# Fitting an antibody to a hydrophobic patch among charges

How can an antibody cover exposed methionine, leucine and phenylalanine side chains when charged residues surround them? Burying the patch sheds water, but a charge buried with it needs a partner. That is the problem at this site on a phosphopantetheine-binding protein from Comamonadaceae.

Target: MPSTTFQTIARIAEEEHRCDPALLKPEVPLADLGLDSLALMEFIFSVEDALKLRLPEERLDPREAGITLGDLCAAIDAHMAQQQGAGTASATPAHA

Starting antibody Fv: VH: QVQLVQSGAEVKKPGSSVKVSCKASGYTFPYILIHWVRQAPGQGLEWMGIIDVTEQTKYYNQRFKGRVTITADESTSTAYMELSSLRSEDTAVYYCARQERGRGVAEYWGQGTLVTVSS VL: DIVMTQTPLSLSVTPGQPASISCRSSQSLLKSSGVNKLHWYLQKPGQSPQLLIYKASNRESGVPDRFSGSGSGTDFTLKISRVEAEDVGVYYCMQSYGHLSTFGQGTKLEIK

Predicted complex (target, then binder):
């Protein structure tokens, strides 16, 4: 089953960048999405905006050969888990 | 700190070319995107184009395609803008601006390069 | 090309009074990510442009909180709650929706 993170990634790839839905699988390399370097960067920015986070470059360089949609998803999930650990407050008030 | 240092002012004759440089420093390795923007005296800002310094991907404002060539030297983190067939209306200050990853937009601007085209 | 239209093109403001600048785009700047690709710059006399507001409503670091941006889609507003002498200059909206960016015509702000 696709994760919430992967569903967001796939939606943005299809809606903003018109990627073929058949290509939106975890094993597909980012390089195979048909995006030039500027479009790829905009894709990554849109994913970060939708998830309200900023992925550190040491977690993933989306321009590296062989990096897949699944790798992007895993890097985001790992980053979110790390932020939850680093920023665990017992208080529950929402921060905008 | 991110700095963009541009080459110095130039005085050119009509029909010639000018090449302005823009060196970026004080930065993180990936996502060096440089915009070029010009401003004629008393006029507004006019976007000319963008280059990915690493991958050499570029897009031009169609108003300038054919006369503007944007290039980059990845090894020195330097972008170049060359404008050919200069006319007097090309007299302007030419800016480079770096797009910061977290903003998704040009945040750091060079000091500007005045290019004066006169007989 | 996405056309950006600013109004007014100039304004004179008594210090301490509010100012409001409108920017309208020829097409929506709202991405499916939920972000508007509309930004505001200030160019003070004799200076390079400086970023004030990015993605419609986010203040750049160091920008006073009297500056605010709002709007979505095609209509955007920059507000200055209390104009100060240092705010003089030309304000530009700029879109970065696609690969090609465009600026509005600029709004010159002067002190009465």
């Amino acid at each position: 089953m696709p994760s919430t993170t992967f569903q967001t990634i796939a939606r943005i790839a299809e809606e903003e960048h018109r990627c073929d839905p058949a290509l939106l699988k975890p094993e597909v390399p980012l390089a195979d999405l048909g995006l030039d370097s500027l479009a790829l960067m905009e894709f990554i920015f849109s994913v970060e905006d939708a998830l309200k986070l900023r992925l550190p470059e040491e977690r993933l360089d989306p321009r590296e050969a062989g990096i897949t949609l699944g790798d992007l998803c895993a890097a985001i999930d790992a980053h979110m888990a790390q932020q939850q650990g680093a920023g665990t407050a017992s208080a529950t008030p929402a921060h905008a | 700190q991110v700095q963009l240092v541009q080459s110095g002012a130039e005085v050119k004759k009509p029909g010639s070319s000018v090449k302005v440089s823009c060196k970026a420093s004080g930065y993180t390795f990936p996502y060096i995107l440089i915009h070029w923007v010009r401003q004629a005296p008393g006029q507004g800002l006019e976007w000319m184009g963008i280059i990915d310094v690493t991958e050499q991907t570029k897009y031009y404002n169609q108003r300038f395609k054919g006369r503007v060539t944007i290039t980059a030297d990845e090894s020195t983190s330097t972008a170049y803008m060359e404008l050919s067939s200069l006319r007097s209306e090309d007299t302007a200050v030419y800016y480079c601006a770096r797009q910061e990853r977290g903003r998704g937009v040009a945040e750091y601007w060079g000091q500007g390069t005045l290019v004066t085209v006169s007989s | 090309d996405i056309v950006m239209t600013q109004t007014p093109l100039s304004l004179s403001v008594t210090p301490g009074q509010p100012a409001s600048i409108s920017c309208r785009s020829s097409q929506s700047l709202l991405k499916s990510s939920g972000v508007n690709k509309l930004h505001w710059y200030l160019q003070k006399p004799g200076q390079s442009p400086q970023l004030l507001i990015y993605k419609a409503s986010n203040r750049e670091s160091g920008v006073p909180d009297r500056f605010s941006g709002s709007g979505s889609g095609t209509d955007f507003t920059l507000k200055i709650s209390r104009v100060e002498a240092e705010d003089v200059g030309v304000y530009y909206c700029m879109q970065s929706y696609g690969h090609l960016s465009t600026f509005g015509q600029g709004t010159k702000l002067e002190i009465k």

All structures are computed, and every binding effect is judged from a model's assessment of the predicted interface, not measured. Numbering runs sequentially along each chain, following no antibody scheme. Each mutant is built on and compared with the baseline, the best design so far.

## The heavy-chain loops

What happens with heavy-chain p.Tyr31Arg/p.Thr57Asn/p.Arg101Lys? Tyr31 rests on target Met41, Pro62 and Arg63, and Thr57 hydrogen-bonds to target Ser37. Arg101 touches the target's Phe45, pairs with its Glu48 and bonds to its Leu55 backbone. The predicted effect is strongly negative. No reliable docking emerges, so the damage cannot be traced to one replacement.

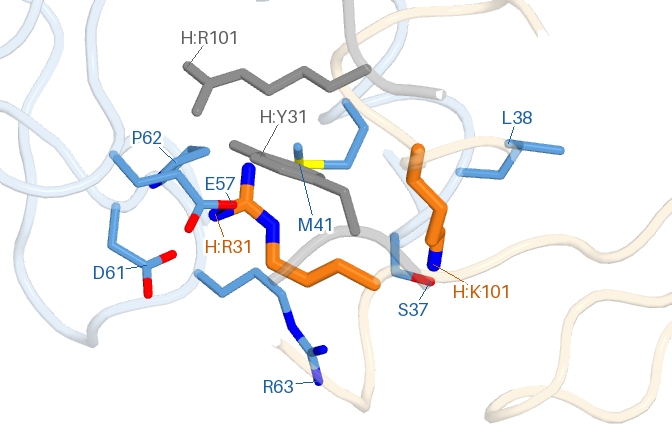
Heavy-chain p.Tyr31Arg/p.Arg101Lys near target Met41, Pro62 and Arg63, with old side chains gray, new ones orange and target residues blue. Each close-up shows one of several predicted models, with close polar atoms joined by dashes; the text follows the consensus of the predictions, so the two can differ.

What about heavy-chain p.Gly102Asp alone, where glycine only grazes target Arg54? The calculation favors it, and it joins the baseline. The aspartate makes no stable contact here, although attraction to Arg54 is plausible.

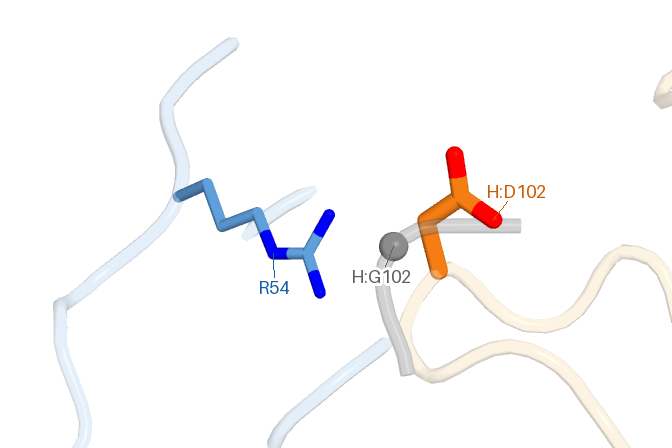
Heavy-chain p.Gly102Asp beside target Arg54.

How does heavy-chain p.Tyr31Trp/p.Glu100Asp/p.Gly104Glu fare? Tyr31 now touches target Met41 and Glu57, while the other two lack steady partners. This mutant is expected to help and is carried forward. Trp31 covers target Met41, Pro62 and Arg63. Glu104 meets the target's Phe45 and pairs with its Arg54, despite lying near its Asp49. Either the broader ring or the salt bridge may contribute.

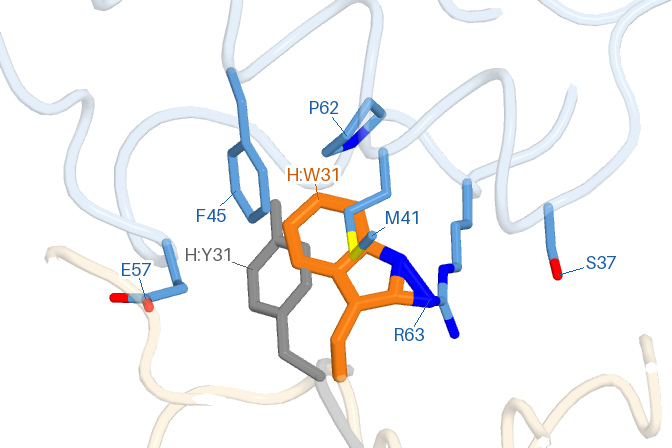
Heavy-chain p.Tyr31Trp among target Met41, Pro62 and Arg63.

## The central helix and its flanks

Where does heavy-chain p.Trp31Tyr/p.Glu104Arg with light-chain p.Ser32Phe lead? Trp31 and Glu104 hold the contacts just described, and Ser32 hydrogen-bonds to target Arg11 and Glu16. The calculation strongly disfavors it. Arg104 pairs with target Glu48 and Asp49 instead of Arg54, Tyr31 misses target Pro62, and Phe32 spreads over target Arg11, Ile12, Glu15 and Glu16. The new contacts apparently fail to repay those lost.

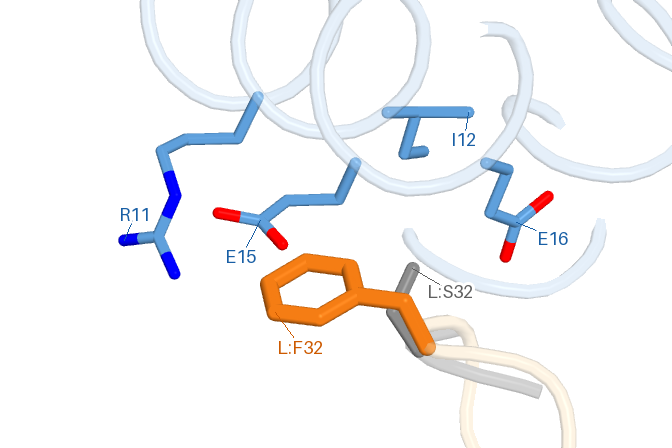
Light-chain p.Ser32Phe against target Arg11, Ile12, Glu15 and Glu16.

And heavy-chain p.Trp31Leu/p.Arg101Gln with light-chain p.Ser33Thr? Trp31 reaches target Pro62, Arg101 holds target Glu48 and Leu55, and Ser33 nestles against target Ser46, Asp49 and Ala50. This is expected to hurt badly. Thr33 reaches target Ile12, but Leu31 loses Pro62 and Gln101 keeps neither polar link. Losing arginine's charged tip is one likely cause.

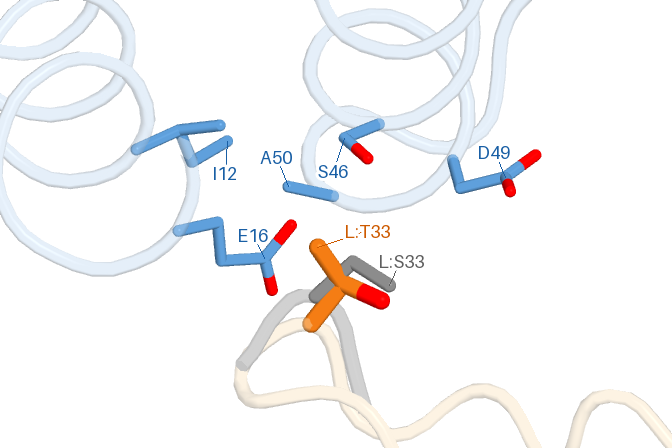
Light-chain p.Ser33Thr near target Ile12, Ser46 and Ala50.

What follows from heavy-chain p.Trp31Tyr/p.Val105Thr with light-chain p.Ser32Ala? Trp31 lies over target Met41, Val105 has no steady contact, and Ser32's hydroxyl bonds to target Glu16. The predicted effect is negative. Tyr31 keeps tryptophan's partners, Thr105 finds none, and Ala32 retains the backbone bonds. The smaller ring or the missing hydroxyl could matter.

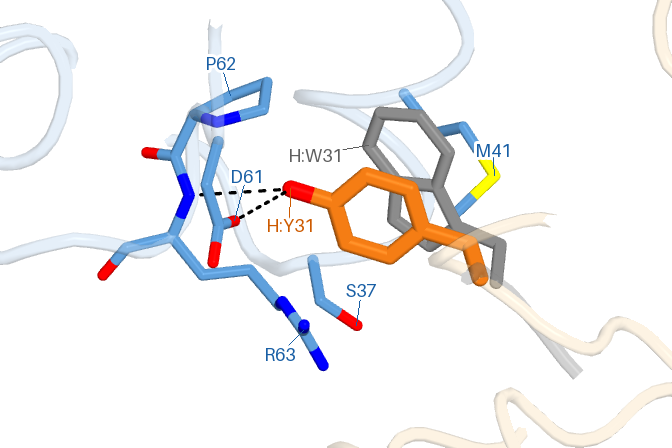
Heavy-chain p.Trp31Tyr beside target Met41, Pro62 and Arg63.

How about heavy-chain p.Pro30Gly/p.Gln99Leu with light-chain p.Tyr97Arg? Pro30 touches target Glu57, Gln99 skims target Met41 and Phe45, and Tyr97 has no steady partner. The predicted effect is positive, and all three enter the baseline. Gly30 makes little contact, but Leu99 settles against Phe45 and Arg97 pairs with target Glu16. Both plausibly suit their surroundings, with hydrocarbon meeting a ring and a base meeting an acid.

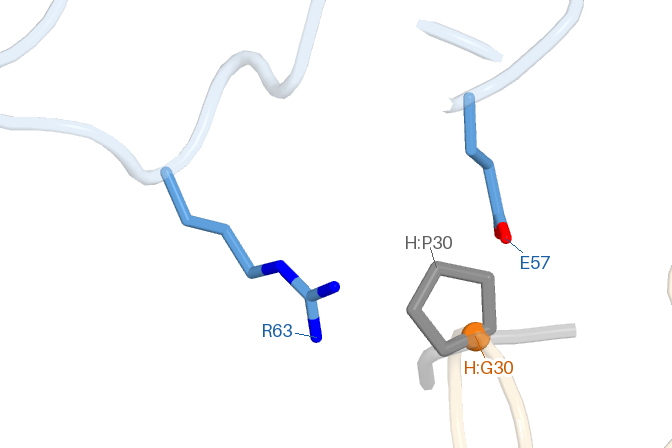
Heavy-chain p.Pro30Gly near target Glu57 and Arg63.

What would you expect of heavy-chain p.Glu104Gly with light-chain p.Ser32Ala/p.Arg97Tyr? Glu104 pairs with target Arg54, while Ser32 and Arg97 both engage target Glu16. The predicted effect is about neutral, so the baseline stays. Two salt bridges and a hydroxyl bond vanish, while light-chain Ser33 gains a backbone bond to Glu16. The contacts do not readily explain this tolerance.

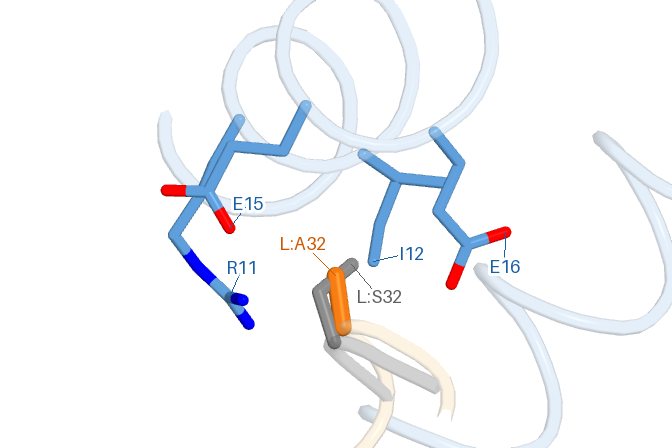
Light-chain p.Ser32Ala beside target Arg11, Glu15 and Glu16.

What of heavy-chain p.Arg101Ser with light-chain p.Ser33Ile/p.Gly98Arg? Arg101 links target Glu48 and Leu55, Ser33 sits against the helix at target Ala50, and Gly98 has no steady contact. The mutant is heavily disfavored by the calculation. Ser101 only brushes the target, Ile33 adds target Ile12, and Arg98 finds no partner. Lost arginine bonds or crowding at light-chain 33 may be responsible.

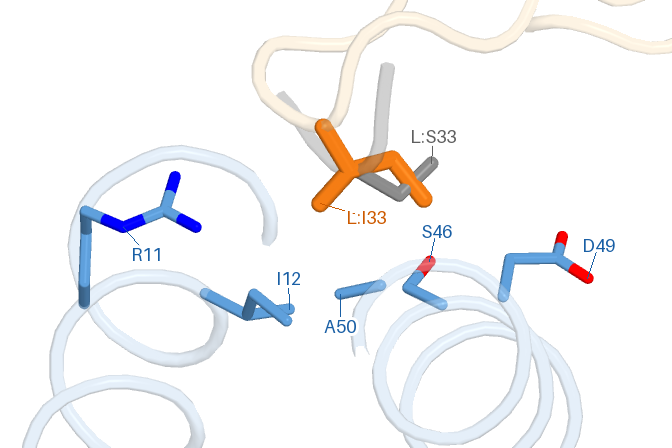
Light-chain p.Ser33Ile among target Ile12, Ser46, Asp49 and Ala50.

How does the interface take heavy-chain p.Asp52Ser/p.Arg101Lys with light-chain p.Ser32Leu? The old residues bond, respectively, to the target's Ser37, its Glu48 and Leu55, and its Arg11 and Glu16. A large negative effect is predicted. Of those bonds, only Leu32's backbone link to Glu16 survives. Lys101 merely leans on target Phe45, suggesting that charge alone cannot replace arginine's forked hydrogen-bonding group.

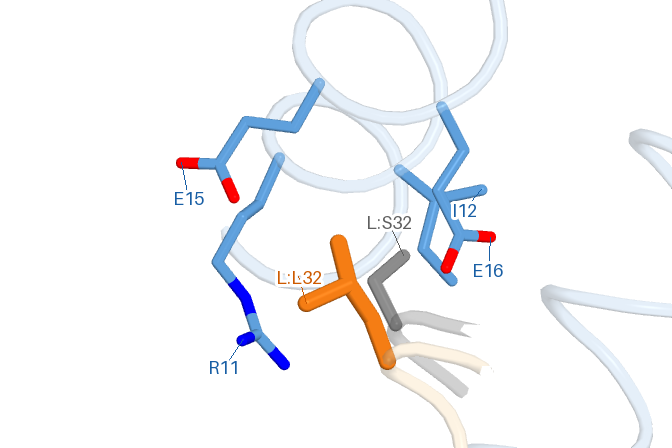
Light-chain p.Ser32Leu against target Arg11, Glu15 and Glu16.

## Around the first light-chain loop

What does light-chain p.Val35Thr do, given that valine touches target Asp49? It is expected to make little difference and is not kept. Threonine, similar in shape, makes the same contact, and its hydroxyl apparently adds nothing.

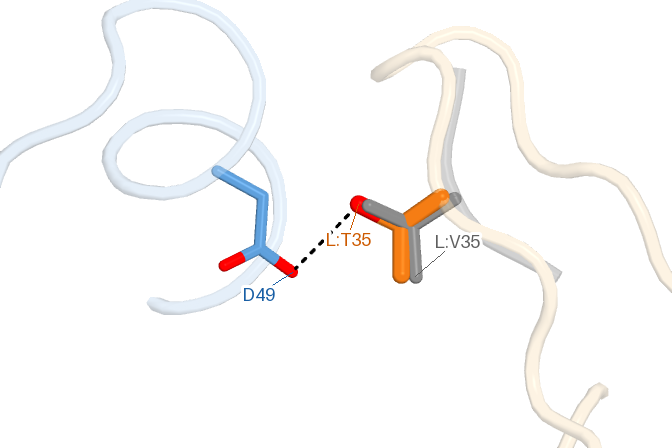
Light-chain p.Val35Thr beside target Asp49.

And light-chain p.Ser33Asn, where serine fits against target Ser46, Asp49 and Ala50? This replacement is expected to hurt. Asn33 bonds to the Ser46 backbone but leaves Asp49, and light-chain Ser32 loses its bond to target Arg11. That bond also disappears in the threonine and isoleucine mutants, so extra bulk probably shifts the loop.

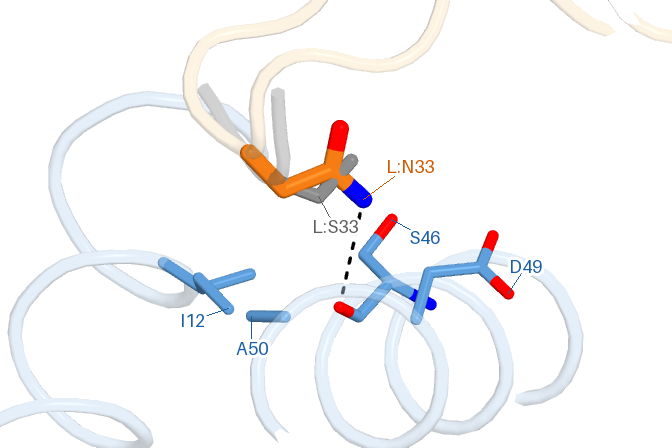
Light-chain p.Ser33Asn near target Ser46, Asp49 and Ala50.

What comes of heavy-chain p.Asp52Ser with light-chain p.Lys31Asn/p.Ser32Arg? Asp52 bonds to target Ser37, and both light-chain residues touch target Glu16. The predicted effect is sharply negative. The complex is too uncertain to read contacts from, though both mutants lacking Asp52 fare poorly.

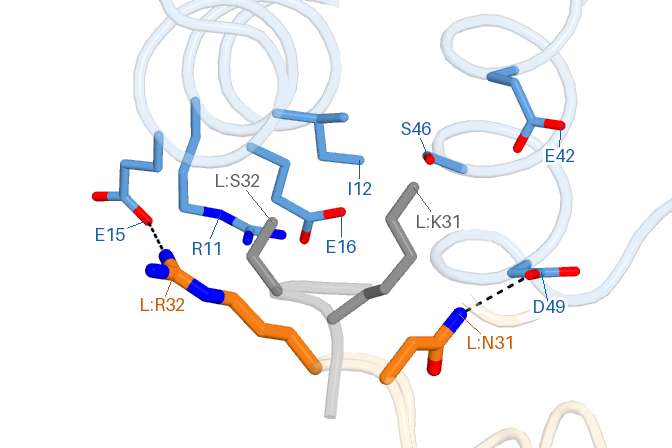
Light-chain p.Lys31Asn/p.Ser32Arg near target Arg11, Glu16 and Glu42.

Where does heavy-chain p.Leu33Val/p.Arg103Ser with light-chain p.Ser32Ile land? Leu33 contacts target Leu38 and Met41, Arg103 has no steady partner, and Ser32 bonds to target Arg11 and Glu16. Favored by the calculation, it becomes the baseline. Val33 keeps both contacts, Ser103 makes none, and Ile32 lies along target Arg11, Glu15 and Glu16. Heavy-chain Tyr27, Phe29 and Gly30 gain contacts with target Glu57, Phe45 and Arg63, respectively. Their loop may sit better, but no single replacement can take the credit.

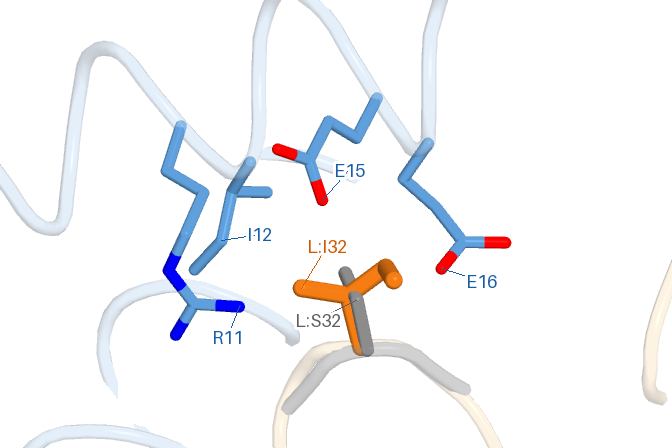
Light-chain p.Ser32Ile against target Arg11, Glu15 and Glu16.

## The rim of the hydrophobic patch

What happens with heavy-chain p.Thr57Asp/p.Leu99Tyr and light-chain p.Lys55Asp? Thr57 contacts target Asp36, Ser37 and Leu38, Leu99 touches target Met41 and Phe45, and Lys55 pairs with target Asp49. The calculation disfavors it. The new aspartates face Asp36 and Asp49, and Tyr99 loses Met41. Repulsion may outweigh the salt bridges gained elsewhere.

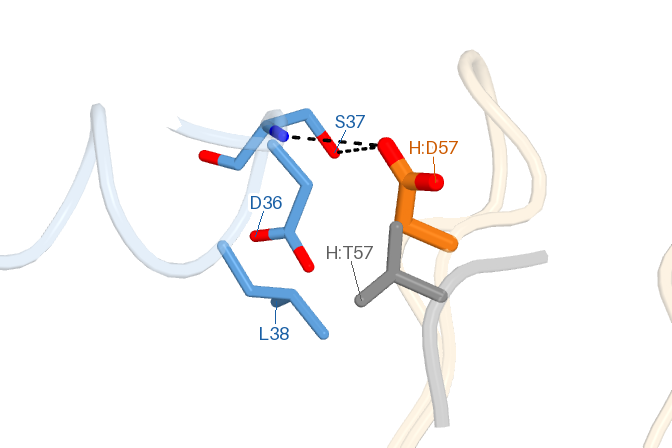
Heavy-chain p.Thr57Asp beside target Asp36, Ser37 and Leu38.

How does heavy-chain p.Trp31Tyr/p.Arg101Tyr/p.Glu104Gly compare? Trp31 now covers target Leu40, Met41 and Arg63, while Arg101 and Glu104 pair with target Glu48 and Arg54, respectively. It is expected to hurt. Both tyrosines reach target Phe45, and Tyr101 keeps the bond to target Leu55. Both salt bridges disappear, however, which may explain part of the cost.

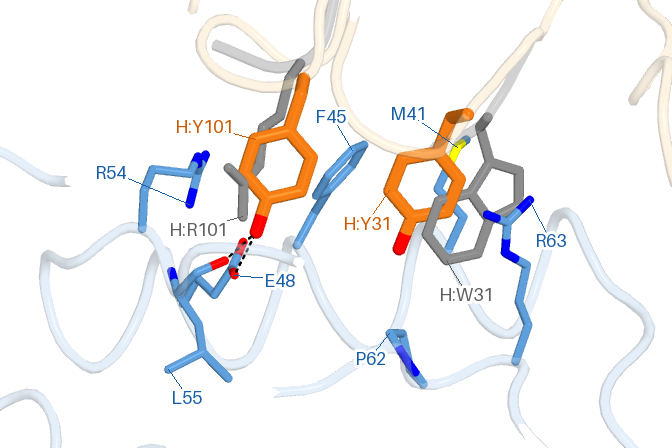
Heavy-chain p.Trp31Tyr/p.Arg101Tyr among target Met41, Phe45, Glu48 and Leu55.

## The whole interface

The best design carries heavy-chain p.Pro30Gly/p.Tyr31Trp/p.Leu33Val/p.Gln99Leu/p.Glu100Asp/p.Gly102Asp/p.Arg103Ser/p.Gly104Glu and light-chain p.Ser32Ile/p.Tyr97Arg. The calculation favors it far above the start, and its interface is confidently modelled.

Final Fv: VH: QVQLVQSGAEVKKPGSSVKVSCKASGYTFGWIVIHWVRQAPGQGLEWMGIIDVTEQTKYYNQRFKGRVTITADESTSTAYMELSSLRSEDTAVYYCARLDRDSEVAEYWGQGTLVTVSS VL: DIVMTQTPLSLSVTPGQPASISCRSSQSLLKISGVNKLHWYLQKPGQSPQLLIYKASNRESGVPDRFSGSGSGTDFTLKISRVEAEDVGVYYCMQSRGHLSTFGQGTKLEIK

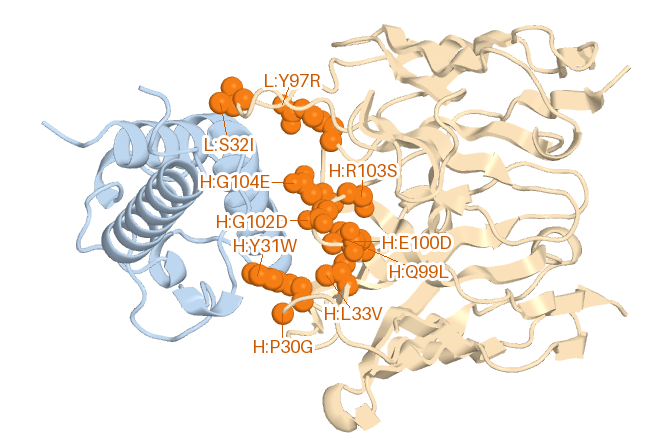
The final complex, with the target pale blue, the binder pale orange and replaced side chains as orange spheres.

So what does this target want? The predictions favor hydrophobic cover for its Leu38, Met41 and Phe45, supplied by heavy-chain Trp31, Val33, Ile50 and Leu99. Around that patch, they favor heavy-chain Arg101 reaching target Glu48 and Leu55, heavy-chain Asp102 near target Arg54, and heavy-chain Asp52 and Thr57 bonding to target Ser37. Light-chain Lys31, Lys37, Lys55 and Arg97 offer positive charge to target Glu16, Glu42 and Asp49.

The predictions argue against enlarging light-chain Ser33, replacing heavy-chain Arg101, or setting acids opposite target Asp36 and Asp49. Of these preferences, only heavy-chain Asp102 and light-chain Ser33 are backed by single replacements. The others are inferred from combined mutants and modelled contacts.